User: The target is the galactitol-specific PTS system IIB component from Tetragenococcus.

Target sequence: MSNKTIKIFVACGSGIATSTLVQEKVKKFFTEETDIKPVITKGNLNQIGSQDNKVDLILVTSSYKKDTKSPIIQVTNLISGVNEEKTKKEILAKSEELAK

Starting minibinder: SPELNRRVKDKYIDFLKNNPNASEKEFAKFATETIREAKKELKKLGASSDEFIERITERLIEHDGKFLLLFVEIMRRVLN

Co-folded model of the target and the binder:
Amino acid sequence: MSNKTIKIFVACGSGIATSTLVQEKVKKFFTEETDIKPVITKGNLNQIGSQDNKVDLILVTSSYKKDTKSPIIQVTNLISGVNEEKTKKEILAKSEELAK
Amino acid sequence: SPELNRRVKDKYIDFLKNNPNASEKEFAKFATETIREAKKELKKLGASSDEFIERITERLIEHDGKFLLLFVEIMRRVLN
């Protein structure tokens, strides 16, 4: 029960600093709020297609219009610093759902 | 405002193109001046600073900006 793992792909436009920031914030959300362990892979938006079948959840820094099998959450708020709590709650709620 | 958002994005991209060796201090001066001008226009338009920050951040993430996180920090500091 306590060893639930969620595979997450973080897709950013191009900057390694932005994907690193998202990764660090998301790790902190899970550490502070749940026993679920996130396994995070980072990349560009153009890699979403190849990652879709390999991960449980996709986080994107901008809107992404193509259909995916995995859920997508837009996380620009984690970079902009505006209304981060909403995005944190959305990530954690979806992860609890997926870990069931 | 789409026009303001585009103009700020263009200034950011142009600065990086024209100043590839800029220091953080030089970029911060440019960014502070740019955002202070944008603040005046946002106030005149009655437009939301938070929405502007979100829109600019989304646009700039796509353009591989060297100083993106510093620019976002300056936007938050100057506009809030």
């Amino acid at each position: 029960m306590s060893n639930k793992t969620i595979k997450i792909f973080v897709a950013c436009g191009s900057g390694i600093a932005t994907s690193t920031l998202v990764q660090e914030k998301v790790k902190k959300f899970f550490t502070e709020e749940t026993d679920i362990k996130p396994v995070i892979t980072k990349g560009n938006l153009n890699q979403i297609g190849s990652q879709d079948n390999k991960v449980d959840l996709i986080l994107v820094t901008s809107s992404y219009k193509k259909d995916t099998k995995s859920p997508i959450i837009q996380v620009t708020n984690l970079i902009s610093g505006v209304n981060e709590e909403k995005t944190k709650k959305e990530i954690l709620a979806k992860s609890e759902e997926l870990a069931k | 405002s789409p026009e303001l958002n585009r103009r700020v994005k263009d200034k950011y991209i142009d600065f990086l193109k024209n100043n590839p060796n800029a220091s953080e201090k030089e970029f911060a001066k440019f960014a502070t001046e740019t955002i202070r001008e944008a603040k005046k226009e946002l106030k005149k338009l009655g437009a939301s600073s938070d929405e502007f920050i979100e829109r600019i951040t989304e646009r700039l993430i796509e353009h591989d900006g060297k100083f993106l996180l510093l620019f976002v920090e300056i936007m938050r500091r100057v506009l809030n």

All structures and effects here come from computer prediction, with nothing measured in a lab.

What does I61L do? The binder's Ile61, in helix 3, rests against the target's Thr61 and Ile79.

Model: Predicted affinity is essentially unchanged, so the starting design remains the parent. Leu61 keeps those neighbors and also reaches the target's Thr18 and Thr76. The similarly sized hydrophobic side chains probably serve equally well.

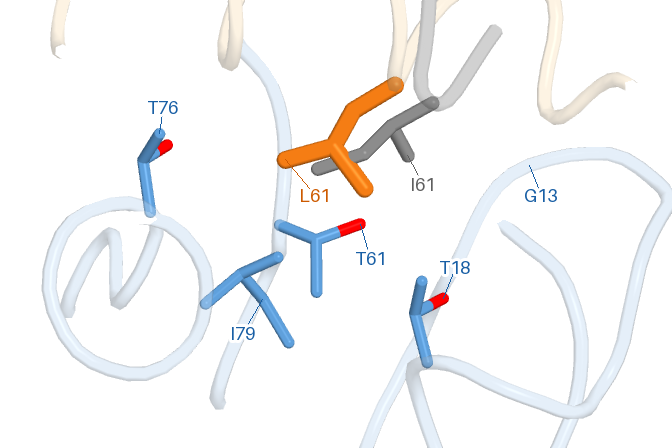
I61L near the target's Thr18, Thr61 and Ile79, with the old side chain gray, the new one orange and target residues blue. Dashes in these pictures mark polar contacts in a single prediction; the text goes by what most predictions agree on, which may be fewer bonds.

User: What about E54Y? Glu54, also in helix 3, lies against the target's Val82.

Model: This edit is expected to enhance affinity, and the design becomes the parent. Tyr54 hydrogen-bonds to the target's Gln74 and packs against its Thr76 and Asn77. The ring likely covers this surface better than a flexible, charged glutamate.

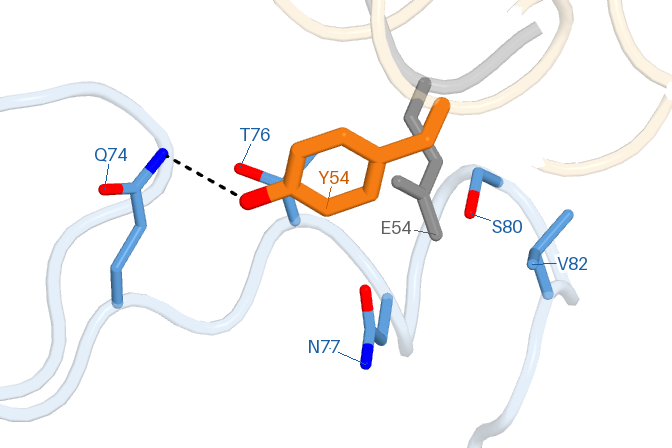
E54Y beside the target's Gln74, Thr76 and Asn77.

User: And I53Y+L68F? Ile53 touches the target's Val82, while Leu68, in helix 4, grazes its Thr18.

Model: The calculation strongly disfavors the pair, and the parent stays. No reliable binding arrangement emerges. Either aromatic ring might crowd the interface, but this design cannot separate them.

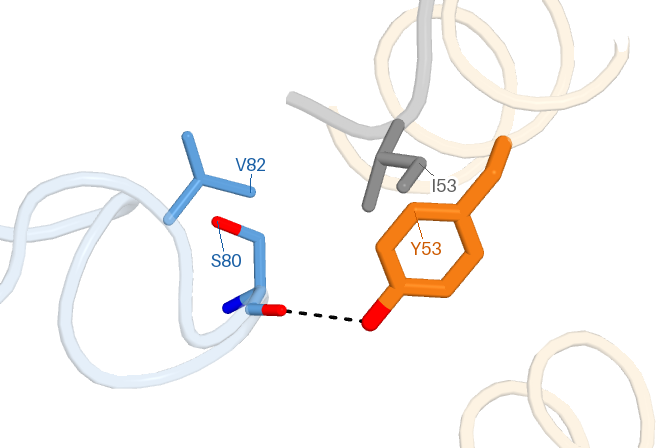
I53Y near the target's Ser80 and Val82.

User: How does D50G+E58V+R76Y fare? Asp50 contacts the target's Val82, Glu58 hydrogen-bonds to its Gln74, and the binder's Arg76 bonds to the backbone of its Gly81.

Model: Affinity is expected to fall sharply, so these edits are dropped. The binder cannot be placed with confidence. Losing the original hydrogen bonds could contribute, as could putting a flexible glycine in helix 3.

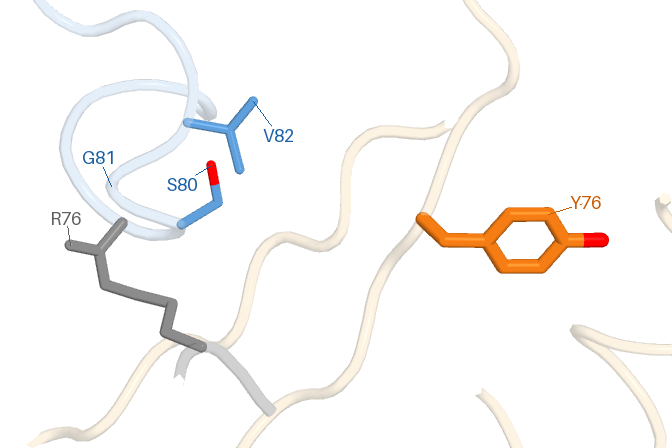
R76Y near the target's Ser80, Gly81 and Val82, with the variant laid onto the earlier design's pose.

User: What happens with R59L+I61L+F67H? Ile61 touches the target's Thr61 and Ile79, while Arg59 and the loop residue Phe67 have no lasting contact with the target.

Model: This combination is favored by the calculation and becomes the parent. Leu61 adds the target's Thr18 to its neighbors, while Leu59 and His67 stay clear of the interface. Since I61L alone was neutral earlier, the contacts offer no clear explanation.

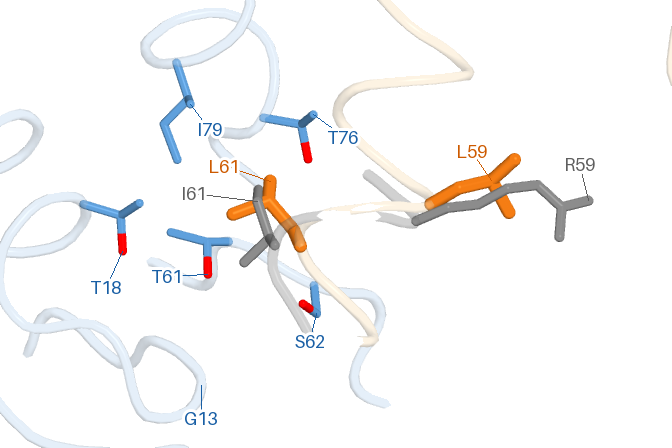
I61L and R59L, with the target's Thr18, Thr61 and Ile79.

User: What about K44R+E58F+L68V? Lys44, in helix 2, makes no steady target contact. Glu58 hydrogen-bonds to the target's Gln74, and Leu68 brushes its Thr18 and Ile79.

Model: Together they are expected to enhance affinity, and all carry forward. Arg44 stays off the target, Phe58 skims its Ser63, Gln74 and Thr76, and Val68 grazes its Ile79.

Elsewhere, the binder's Glu62 gains hydrogen bonds to the target's Ser63, and Arg76 bonds to the target's Gly81 backbone. Leu61 loses its packing on the target's Thr61, as Asp64 does on the target's Ser14. The binder may be settling differently, though no single edit can take the credit.

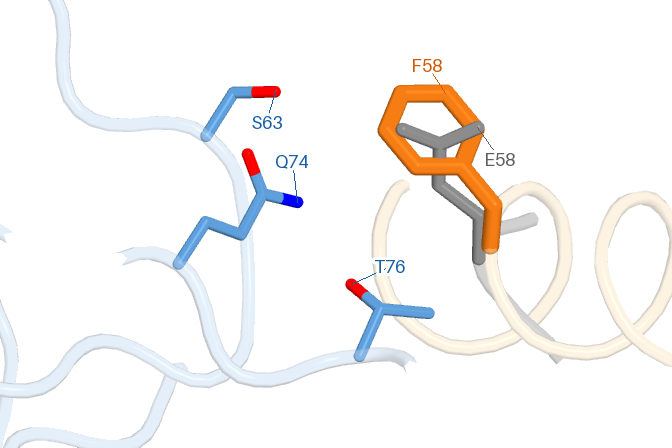
E58F beside the target's Ser63, Gln74 and Thr76.

User: And P2S+H63Q? Neither Pro2 in helix 1 nor His63 in helix 3 consistently touches the target.

Model: The calculation favors this design, making it the parent. The new residues also stay off the target, but the binder's Asp64 now packs against the target's Gly13 and Ser14 and hydrogen-bonds to the Ser14 backbone. The effect may be indirect, perhaps through the loop following position 63.

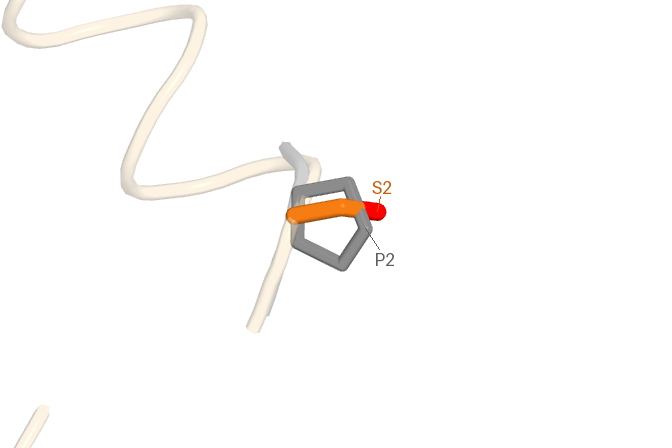
P2S, with no target residue close enough to be drawn.

User: What does F58E+D64E do? Phe58 lightly touches the target's Ser63, Gln74 and Thr76. Asp64 nestles against the target's Gly13 and Ser14, hydrogen-bonding to the serine's side chain and backbone.

Model: It is expected to reduce affinity, so the parent stands. Glu58 regains its bond to the target's Gln74, but Glu64 only grazes the target loop, and the binder's Glu62 loses its bonds to the target's Ser63. Glutamate may be too long for aspartate's place, although either edit could be responsible.

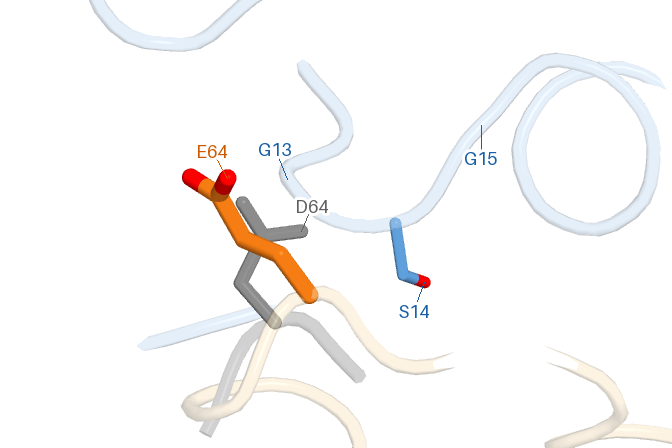
D64E beside the target's Gly13, Ser14 and Gly15.

User: How about T57I+E62D+R76K? Thr57 sits against the target's Thr76, Ile79 and Ser80. Glu62 hydrogen-bonds to the target's Ser63, and the binder's Arg76 to the backbone of the target's Ser80 and Gly81.

Model: These edits are heavily disfavored by the calculation and are left behind. No dependable complex is predicted. Despite keeping the charges, aspartate has less reach than glutamate, and lysine lacks arginine's broad hydrogen-bonding group. Isoleucine may also crowd threonine's space.

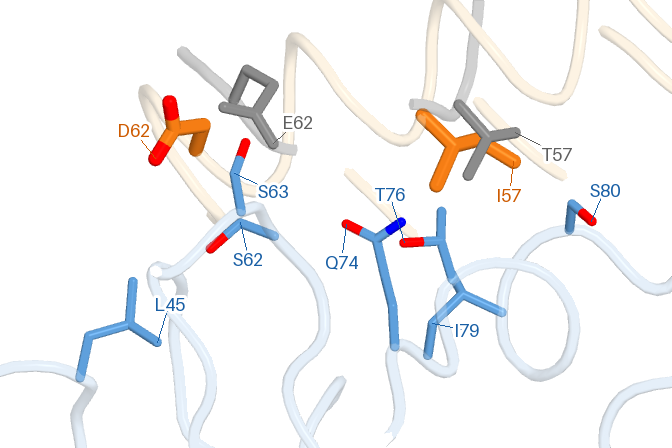
T57I and E62D, with the target's Ser63, Thr76, Ile79 and Ser80.

User: What does I53Y do alone, given Ile53's contact with the target's Val82?

Model: It is expected to reduce affinity greatly, and the parent keeps isoleucine. Again the binder finds no convincing placement. Tyrosine is probably too bulky here, which could be enough to explain the earlier I53Y+L68F result.

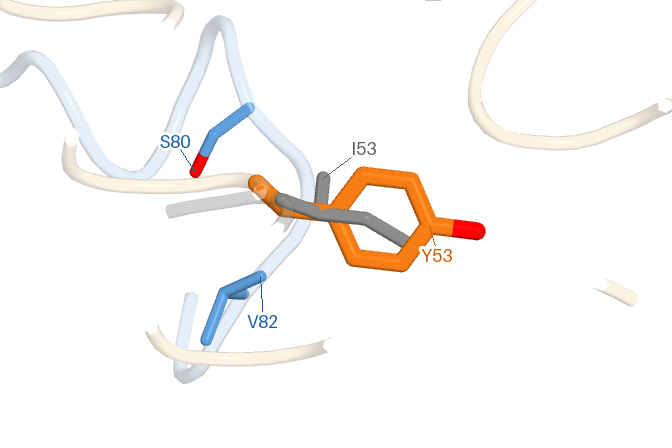
I53Y on its own, near the target's Ser80 and Val82.

User: And Y54E+F58K+L61A? Tyr54 covers the target's Thr76, Asn77 and Val82, Phe58 skims its Ser63, Gln74 and Thr76, and Leu61 meets its Ile79.

Model: A large drop in affinity is expected, leaving the parent in place. On the target, Glu54 touches only Val82, Lys58 grazes Thr76, and Ala61 loses Ile79 while brushing Thr61 and Ser62. Helix 3 likely gives up too much nonpolar surface.

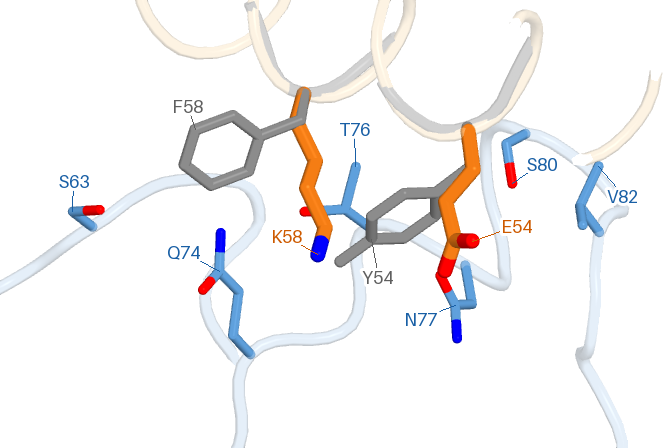
Y54E and F58K, with the target's Gln74, Thr76, Asn77 and Val82.

User: What about L61Y+V72I+R76Y? Leu61 contacts the target's Ile79, Val72 its Ser80, and the binder's Arg76 bonds to its backbone at Ser80 and Gly81.

Model: The calculation comes out strongly against this design, so it is set aside. Its binding arrangement is too uncertain to read. Larger residues at 61 and 72 might hold the helices away from the target, and tyrosine is unlikely to reproduce arginine's bonds.

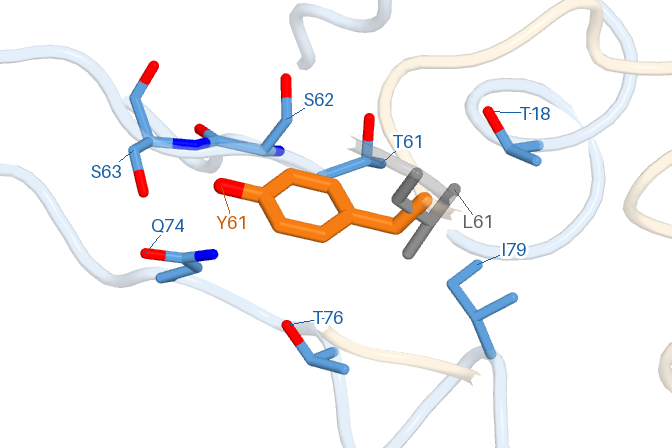
L61Y near the target's Thr18, Thr61 and Ile79, with the variant laid onto the earlier design's pose.

User: How does D50A+D64A+L69I fare? Asp50 touches the target's Val82, Asp64 holds its Gly13 and Ser14, and Leu69 packs against its Ala17, Thr18 and Leu21.

Model: These edits are expected to reduce affinity and are not kept. Ile69 retains the same neighbors, but Ala50 scarcely reaches the target's Val82, and Ala64 keeps only the target's Gly13. Losing the hydrogen bonds to the target's Ser14 is a plausible cause, though it is not isolated.

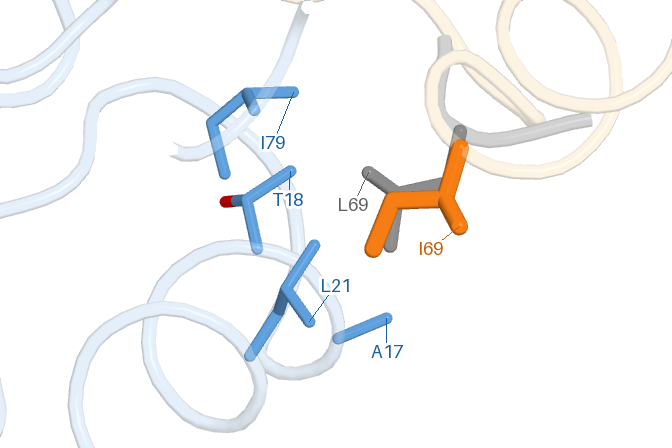
L69I beside the target's Ala17, Thr18 and Leu21.

User: And D50E+Y54E+H67Y? Asp50 lies against the target's Val82, Tyr54 spans its Thr76, Asn77 and Val82, and His67 has no steady target contact.

Model: The design is strongly disfavored by the calculation, and the parent holds. Glu50 grazes the target's Val82, Glu54 touches only that residue, and Tyr67 stays off the interface. The binder's Thr57 also loses the target's Thr76, and Arg76 loses the target's Gly81. Removing Tyr54 probably contributes, since the opposite edit was favored alone.

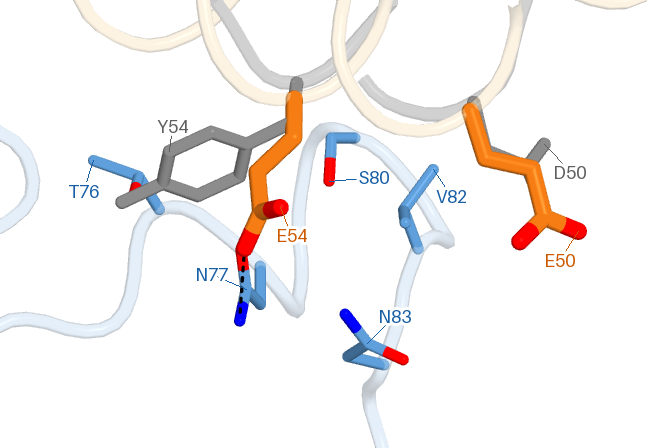
Y54E and D50E near the target's Thr76, Asn77 and Val82.

User: What happens with D50L+Y54L+E62H? Asp50 and Tyr54 both touch the target's Val82, Tyr54 also covers its Thr76 and Asn77, and Glu62 bonds to its Ser63.

Model: Expected affinity falls steeply, so none of these carries forward. The prediction yields no trustworthy complex. Leucine may not match tyrosine's broad coverage, and histidine may not replace glutamate's hydrogen bonds.

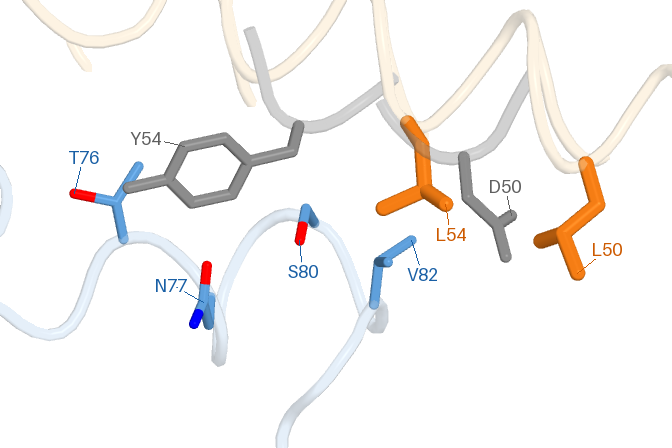
Y54L and D50L near the target's Thr76, Asn77 and Val82.

User: What about F58L? Phe58 only brushes the target's Ser63, Gln74 and Thr76.

Model: It is expected to reduce affinity, so Phe58 stays. Leu58 packs against the target's Ser62 and Thr76, and Leu61 regains the target's Thr61. However, Tyr54 loses the target's Val82, Thr57 loses its Thr76, and Glu62 loses the bond to its Ser63 backbone. The phenylalanine may help position helix 3 so that its neighbors make their contacts.

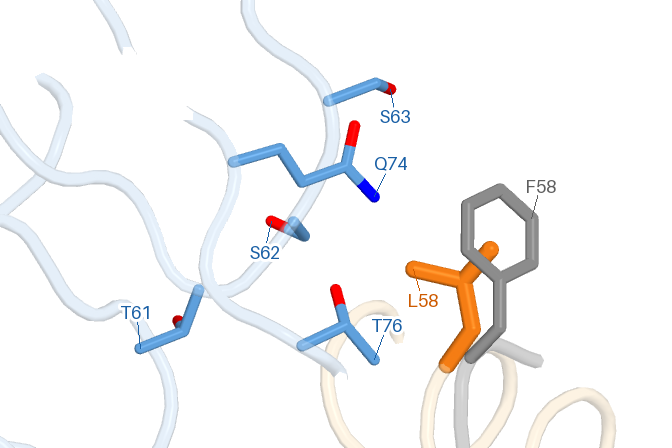
F58L beside the target's Ser62, Ser63 and Thr76.

User: Which design is best overall?

Model: It is the parent carrying P2S+K44R+E54Y+E58F+R59L+I61L+H63Q+F67H+L68V. Its interface is confidently modelled, and its predicted affinity is far above that of the starting design.

Final sequence: SSELNRRVKDKYIDFLKNNPNASEKEFAKFATETIREAKKELKRLGASSDEFIYRITFLLLEQDGKHVLLFVEIMRRVLN

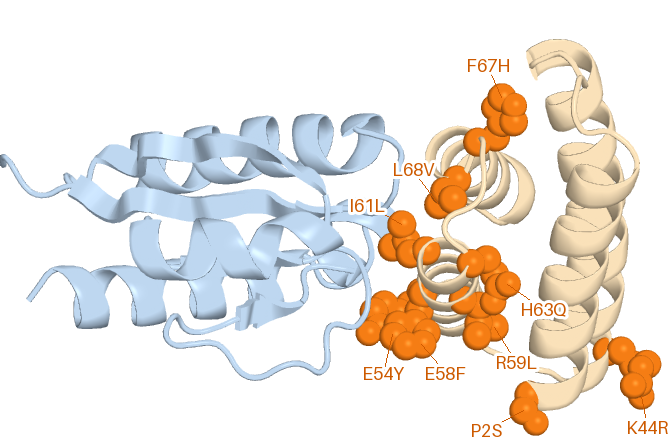
The final complex, with the target pale blue, the binder pale orange and side chains that differ from the start as orange spheres.

User: What does this target want from a binder?

Model: The predictions favor packing from helices 3 and 4, flanked by hydrogen bonds. The clearest preferences, each supported by a single edit, are tyrosine at 54 over the target's Thr76, Asn77 and Val82, phenylalanine rather than leucine at 58, and isoleucine rather than tyrosine at 53.

Leucine or isoleucine at 61 suits the target's Ile79. Compact Thr57 and Val72 meet the target's Ser80, Leu69 covers its Ala17, Thr18 and Leu21, and Asp50 touches its Val82. The binder's polar anchors are Glu62 for the target's Ser63, Asp64 for its Ser14, and Arg76 for its Ser80 and Gly81 backbone.

The predictions argue against bulk at 53 and against giving up the rings at 54 and 58. They also caution against replacing the polar anchors, even with the same charge, or putting alanine or tyrosine at 61, though that evidence comes only from combined edits.